# Fitting a nanobody to an aldehyde-activating protein

The starting design is a 117-residue nanobody with no reliably predicted position on its target, an aldehyde-activating protein from a Pseudomonadota bacterium. All structures and binding outcomes here come from a prediction model, not from measurements.

Target sequence: MSMSYQGGCACGAIRYEISAEPLASVDCYCRDCQKESGTGHESHMVFPHAAVKLIGRGKGWEMTADSGNKKTRFFCSTCGSPVYMTFGMMPDMFAIRAASLDDPSRYNPQVITYKKRAHAWAQLNPNVPAFDEMPLR

Starting nanobody: QVQLQESGGGLVQAGGSLRLSCAASGSTSSVNNYGWYRQAPGKQRELVAVIMNSYKYYADSVKGRFTISRDNAKNTVYLQMDSLRPEDTAVYYCNALVFGHDFGAYWGQGTQVTVSS

Computed backbone of the complex, before any changes:
Amino acid sequence: MSMSYQGGCACGAIRYEISAEPLASVDCYCRDCQKESGTGHESHMVFPHAAVKLIGRGKGWEMTADSGNKKTRFFCSTCGSPVYMTFGMMPDMFAIRAASLDDPSRYNPQVITYKKRAHAWAQLNPNVPAFDEMPLR
Amino acid sequence: QVQLQESGGGLVQAGGSLRLSCAASGSTSSVNNYGWYRQAPGKQRELVAVIMNSYKYYADSVKGRFTISRDNAKNTVYLQMDSLRPEDTAVYYCNALVFGHDFGAYWGQGTQVTVSS
Repeated sequence: MSMSYQGGCACGAIRYEISAEPLASVDCYCRDCQKESGTGHESHMVFPHAAVKLIGRGKGWEMTADSGNKKTRFFCSTCGSPVYMTFGMMPDMFAIRAASLDDPSRYNPQVITYKKRAHAWAQLNPNVPAFDEMPLR
Repeated sequence: QVQLQESGGGLVQAGGSLRLSCAASGSTSSVNNYGWYRQAPGKQRELVAVIMNSYKYYADSVKGRFTISRDNAKNTVYLQMDSLRPEDTAVYYCNALVFGHDFGAYWGQGTQVTVSS
């Protein structure tokens, strides 16, 4: 029996409960992820959308990634916290920011992306497989 | 970089079976997630199945009929398609999923599956 993943924004206006294990756990060092997180990288977990109960709704900001894929990042319009993301090509997937978990110690990254964009002050775990960049095709 | 090559498509009568294969080569040690998508003429590409570590996900239209699996020693992902229906007719694409800032997917060239009634 697995425990659900619970979390939300800082002020509580957005809350989620997810009744599945993550499909992917990723540390991304691209510049967009750095700007969004306000630090050297962004950590997120991907789940089946059907397993997610979401209370409240974030304000969305859509971007087109280098690959041409569309990604929408949602943040709380009250407190500004980035909380979750959705993907245009995979609408059945739902991603959370690991920092939005009630218990962030449950996060364990499986892969690092855009390693080449990491700054010298970042300390990357050498045991996590890494890509220098994402594929362009 | 990861390169993907699909095989196993073909013509089959309704109710029949096919097994698609997707051989992955290149820098595959960092890619643990694979999916199968399909696209019928004039339709949007749709997700069919995903394998992520031990987790398997299936679209509702194929649950109970299709099985995704992998052989890590051969770097190969399979889609076993049973009880095929004419609406399963499509080009089937394998991809390698790397979630991050970007939905980073490596795509194969596709293999045609045609199910006759």

Each round alters the best design so far. Numbering runs sequentially along each chain rather than following an antibody scheme, and CDR1, CDR2 and CDR3 are the nanobody's binding loops.

## Round 1: V98M and D102G

In CDR3, V98M lengthens a hydrophobic side chain and D102G removes an acidic one. Neither original residue has contacts that can be trusted.

In silico, the variant's affinity declines relative to the starting design. It still finds no clear position, so contacts cannot explain the decline. Both substitutions are dropped.

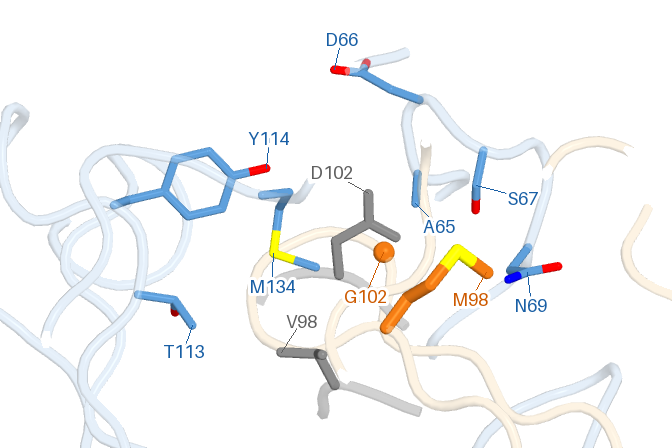
V98M and D102G, with old side chains in gray, new ones in orange, and target residues including S67, T113 and M134 in blue. Dashes in these pictures mark polar contacts in a single prediction; some don't hold up in repeat predictions, and the text doesn't count them.

## Round 2: G104R

G104R puts a long, positively charged arginine in place of a CDR3 glycine that has no defined partners.

The variant shows greatly improved predicted binding, and G104R is carried forward. The nanobody now settles on the target, although R104 only grazes target L136. So light a contact suggests an indirect benefit: replacing flexible glycine may steady the loop.

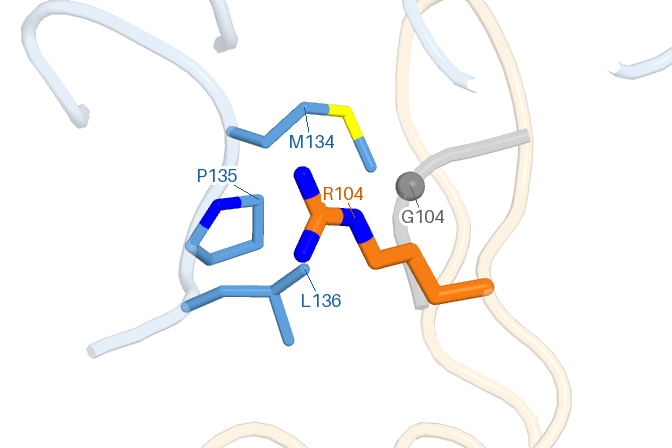
G104R beside target M134, P135 and L136.

## Round 3: S27E

S27E adds a negative charge to CDR1, where the serine makes no consistent contact with the target.

The modeled complex suggests that binding hardly changes, so S27 stays. The glutamate reaches target L136, and nanobody F99 meets target M93, but these additions bring no clear benefit.

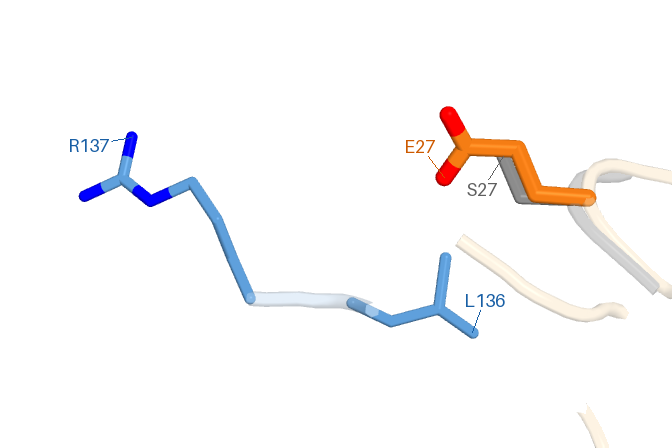
S27E with target L136 and R137.

## Round 4: Y106R

Y106 in CDR3 rests against target L136. Y106R exchanges its aromatic ring for a flexible, charged chain.

Computed affinity falls sharply relative to the best design so far, and the tyrosine stays. R106 finds no stable partner. Nanobody S30 and Y37 lose target P135 and M90, respectively, and nanobody R45 loses its salt bridge to target D92. Other contacts form, suggesting that the nanobody shifts without the ring against the leucine.

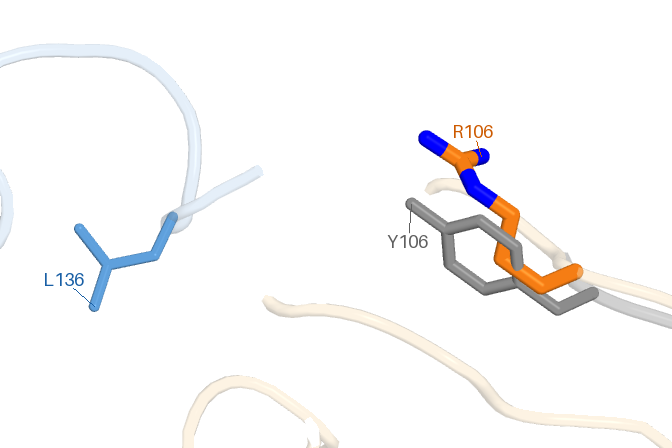
Y106R next to target L136.

## Round 5: V50W

V50 in CDR2 makes a hydrophobic contact with target L23. V50W introduces a much bulkier side chain.

The variant shows greatly reduced predicted binding and is discarded. It no longer docks in a dependable way, probably because tryptophan cannot fit the space that valine fills beside the leucine.

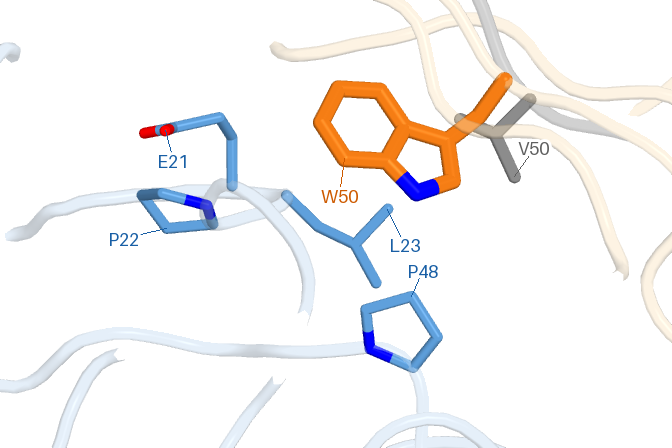
V50W among target E21, P22, L23 and P48.

## Round 6: Y55A and D102G

Y55A trims a CDR2 tyrosine that lies against target E21 and L23 and hydrogen-bonds to the E21 backbone. D102G removes a CDR3 aspartate that touches target A65 and N69 and hydrogen-bonds to target S67 and N69.

The model suggests that the pair loosens binding greatly, and neither is kept. The nanobody loses its defined position. Stripping polar and packing contacts from separate loops is a plausible cause, but the substitutions' effects cannot be separated.

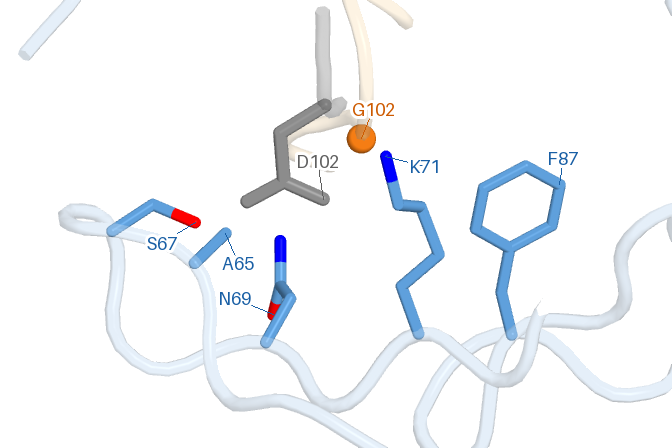
D102G near target A65, S67 and N69.

## Round 7: G100S and F103M

G100S adds a small polar side chain to a CDR3 glycine whose backbone hydrogen-bonds to target H44. F103M replaces a nearby phenylalanine that touches target N69, F87, M89 and M90, with a backbone hydrogen bond to N69.

In silico, affinity improves over the best design so far, and both substitutions are carried forward. S100 nestles against target T113 and M134, while M103 keeps target F87, M89 and M90. Nanobody N32, L97 and V98 also gain contacts. Serine may fill a small gap and methionine may adapt well to the hydrophobic patch, but neither can be credited alone.

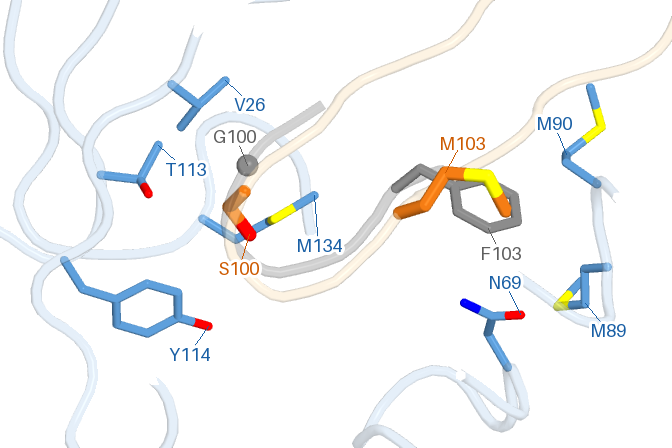
G100S and F103M with target M89, M90, T113 and M134.

## Round 8: F99V

The ring of F99 in CDR3 touches target A24, V46 and F87. F99V keeps the position hydrophobic but shrinks it.

The variant shows much weaker predicted binding and is set aside. Valine retains only target A24, and nanobody S30, N32 and Y37 lose contacts too. With the rest of the loop unchanged, it probably leaves the patch underfilled, even though nanobody M103 reaches target V46.

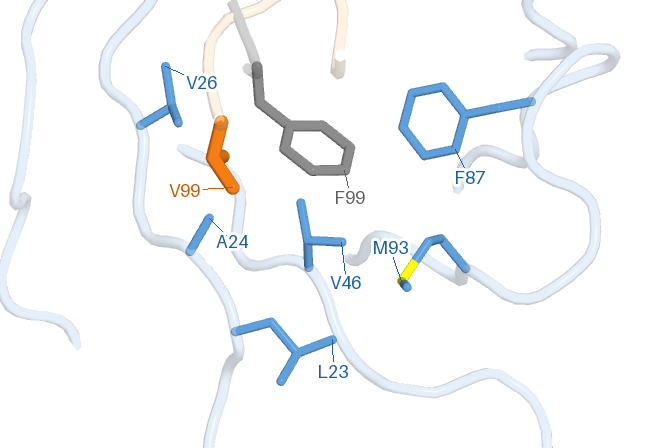
F99V amid target A24, V26, V46 and F87.

## Round 9: M52S

M52 in CDR2 leans on target L23 and Q110. M52S makes it short and polar.

The modeled complex suggests tighter binding, and M52S joins the design. S52 still touches target L23 and now hydrogen-bonds to its backbone. Nanobody Y55 gains target A20, while nanobody F99 moves from target A24 to V26 and H44. The smaller residue may let CDR2 sit more snugly along this strand.

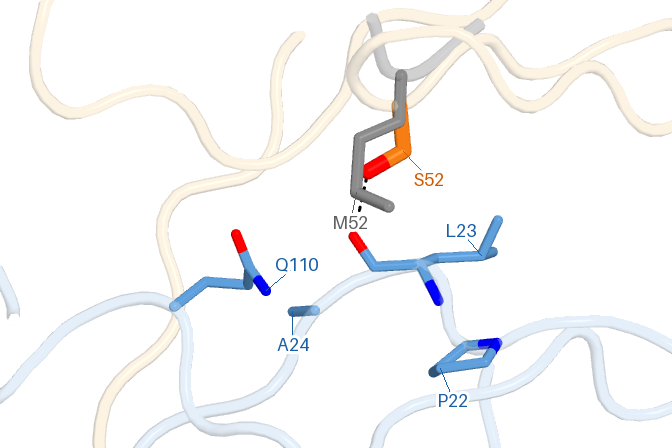
M52S beside target L23, A24 and Q110.

## Round 10: Y106N

Y106N puts a small amide in place of the CDR3 ring that lies on target L136.

Computed affinity drops far below that of the best design so far, so Y106 remains. Asparagine only brushes the leucine, and nanobody N32 and S52 lose target A24 and L23, respectively. Together with Y106R, this suggests that the ring's broad nonpolar face helps position the whole nanobody.

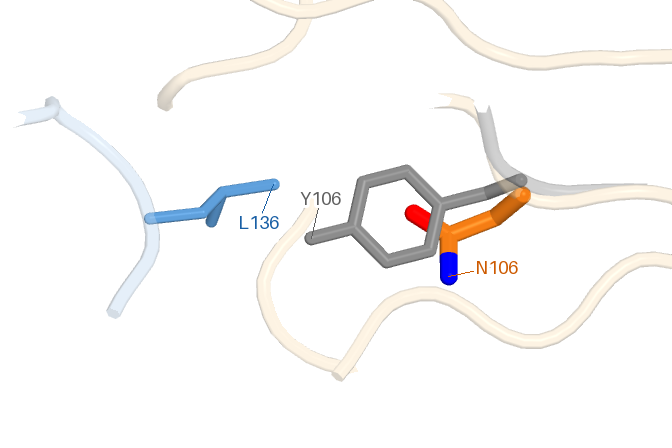
Y106N with target L136.

## Round 11: N32M

N32 in CDR1 sits against target A24. N32M makes the side chain longer and hydrophobic.

The variant shows reduced predicted binding and is not kept. Methionine holds target A24 and adds V111, but nanobody S52 and Y55 lose their hydrogen bonds to the target backbone. The extra length may nudge CDR2 out of place.

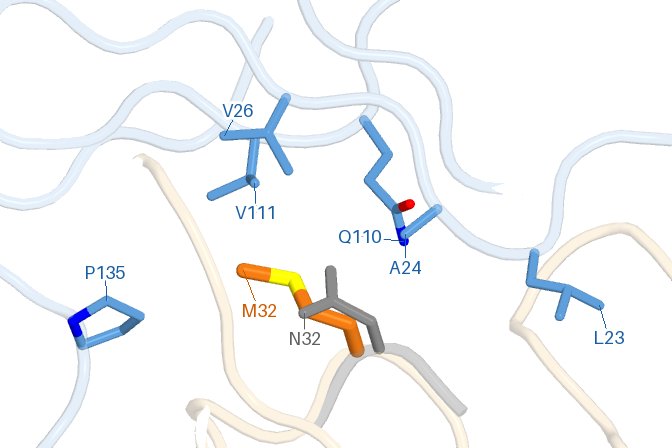
N32M near target L23, A24 and V111.

## Round 12: R104I

R104 in CDR3 now rests on target S67 and M134. R104I swaps it for a branched, uncharged residue.

The modeled complex suggests essentially unchanged binding, and arginine stays. Isoleucine only skims the same partners, implying that neither the charge nor close packing matters much here.

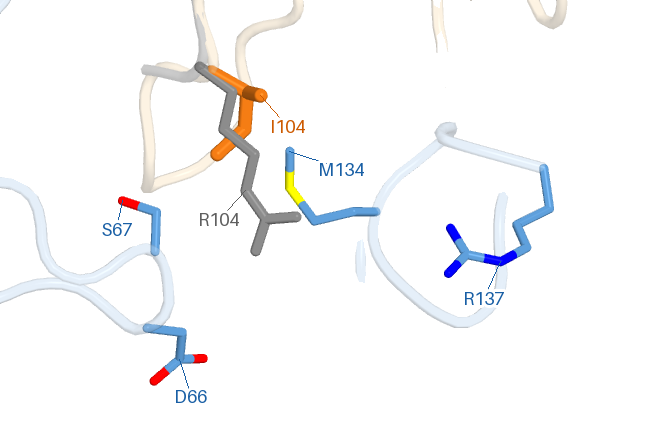
R104I with target D66, S67 and M134.

## Round 13: R104L

R104L replaces the same arginine, which touches target S67 and M134, with hydrophobic leucine.

In silico, affinity is on par with the best design so far, which is retained. Leucine keeps target M134 but not S67, so the serine contact appears dispensable.

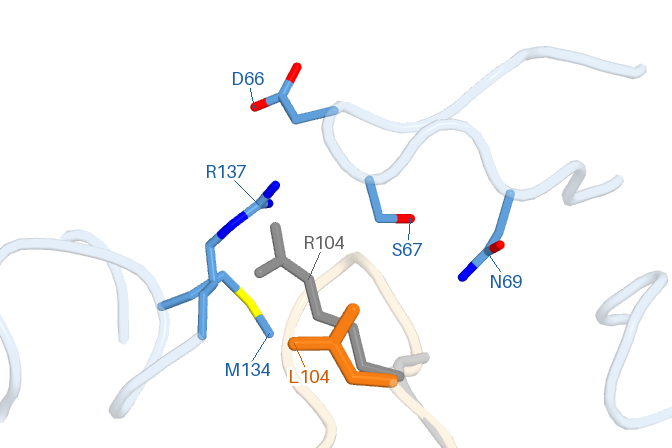
R104L near target S67, N69 and M134.

## Round 14: S100N

S100 in CDR3 touches target T113 and M134 and, in the current design, hydrogen-bonds to T113. S100N trades its hydroxyl for a larger amide.

The variant shows sharply reduced predicted binding, and serine stays. Asparagine keeps both neighbors but loses the hydrogen bond, while nanobody N33 and S52 lose theirs to the backbone of target L23. The amide may be too large to sit here without displacing other loops.

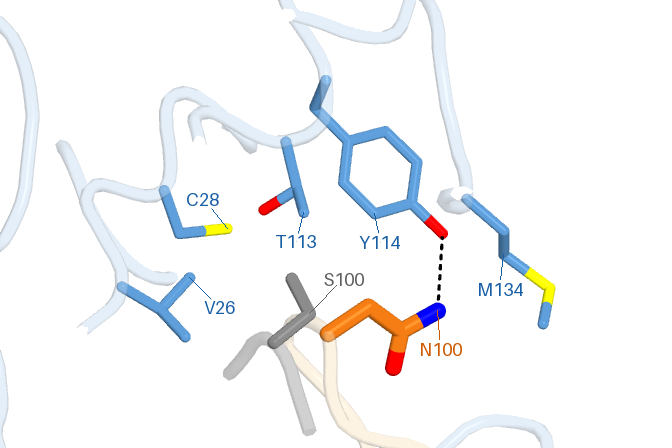
S100N among target T113, Y114 and M134.

## Round 15: R104Y

R104Y places an aromatic ring where the CDR3 arginine meets target S67 and M134.

The modeled complex suggests about the same binding, so R104 remains. Tyrosine keeps both partners and adds target L136, but nanobody S100 loses its hydrogen bond to target T113. Such different side chains faring alike supports the idea that what counts at 104 is replacing glycine.

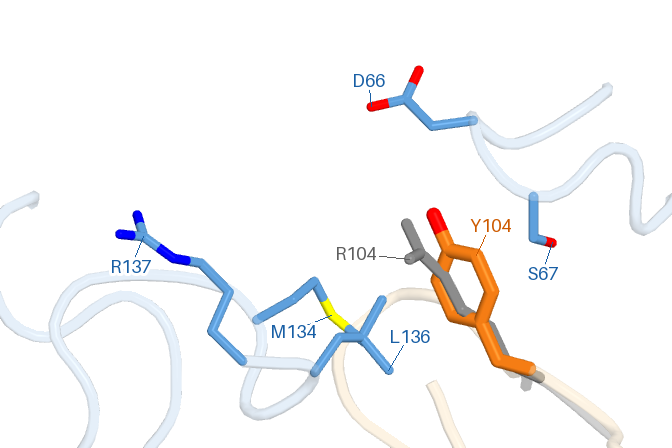
R104Y alongside target S67, M134 and L136.

## Round 16: F99V and D102Y

F99V shrinks the CDR3 residue now touching target V26, H44, V46, M85 and F87. D102Y enlarges the nearby aspartate, which contacts target A65 and hydrogen-bonds to target S67.

The variant shows roughly unchanged predicted binding and is not adopted. V99 touches target A24 and V26, Y102 keeps only target A65, and the backbone of nanobody S100 gains a hydrogen bond to target H44. F99V alone was very costly, so D102Y may compensate, but M52S has also arrived since then. The contacts do not settle the question.

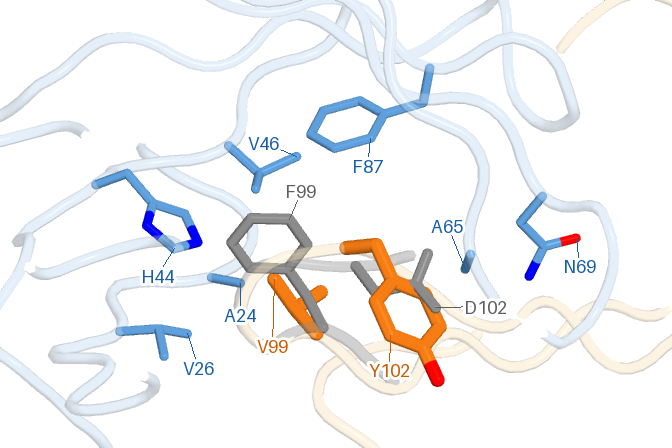
F99V and D102Y with target A24, V26, H44 and A65.

## What this target wants from a binder

The best design overall carries M52S, G100S, F103M and G104R. It has a well-defined modeled interface and far better predicted binding than the start.

Final nanobody: QVQLQESGGGLVQAGGSLRLSCAASGSTSSVNNYGWYRQAPGKQRELVAVISNSYKYYADSVKGRFTISRDNAKNTVYLQMDSLRPEDTAVYYCNALVFSHDMRAYWGQGTQVTVSS

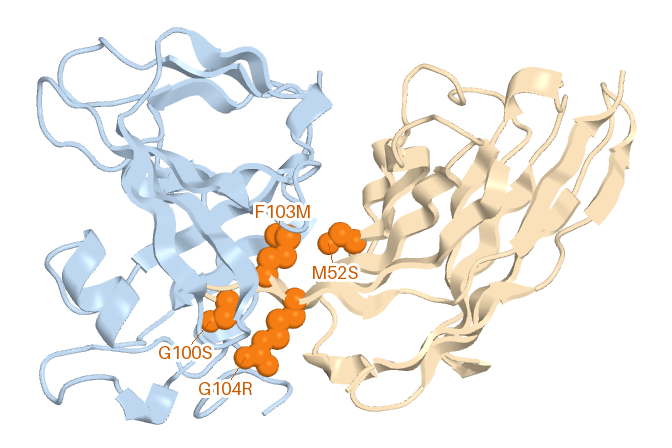
The final complex, with the target in pale blue, the nanobody in pale orange and the substituted side chains as orange spheres.

The predictions favor a CDR3 that covers the target's hydrophobic surface, with F99 and M103 around target V46 and F87, and the Y106 ring on target L136. Nanobody Y37 and W107 add framework packing against target M90. Position 100 favors a small serine that can hydrogen-bond to target T113, whereas 104 accepts arginine, isoleucine, leucine or tyrosine.

Around target E21 and L23, the predictions favor a close fit with hydrogen bonds to the target backbone. The nanobody supplies this through compact V50, small polar S52, N33 and aromatic Y55, with N32 against neighboring target A24.

The predictions argue against glycine at 104, tryptophan at 50, methionine at 32, asparagine at 100 and polar replacements for the ring at 106. Valine at 99 was tolerated only in a design that also had Y102 and S52, and glycine at 102 appeared only in pairs that fared worse. Above all, they favor preserving the nonpolar packing and backbone hydrogen bonds over simply adding contacts.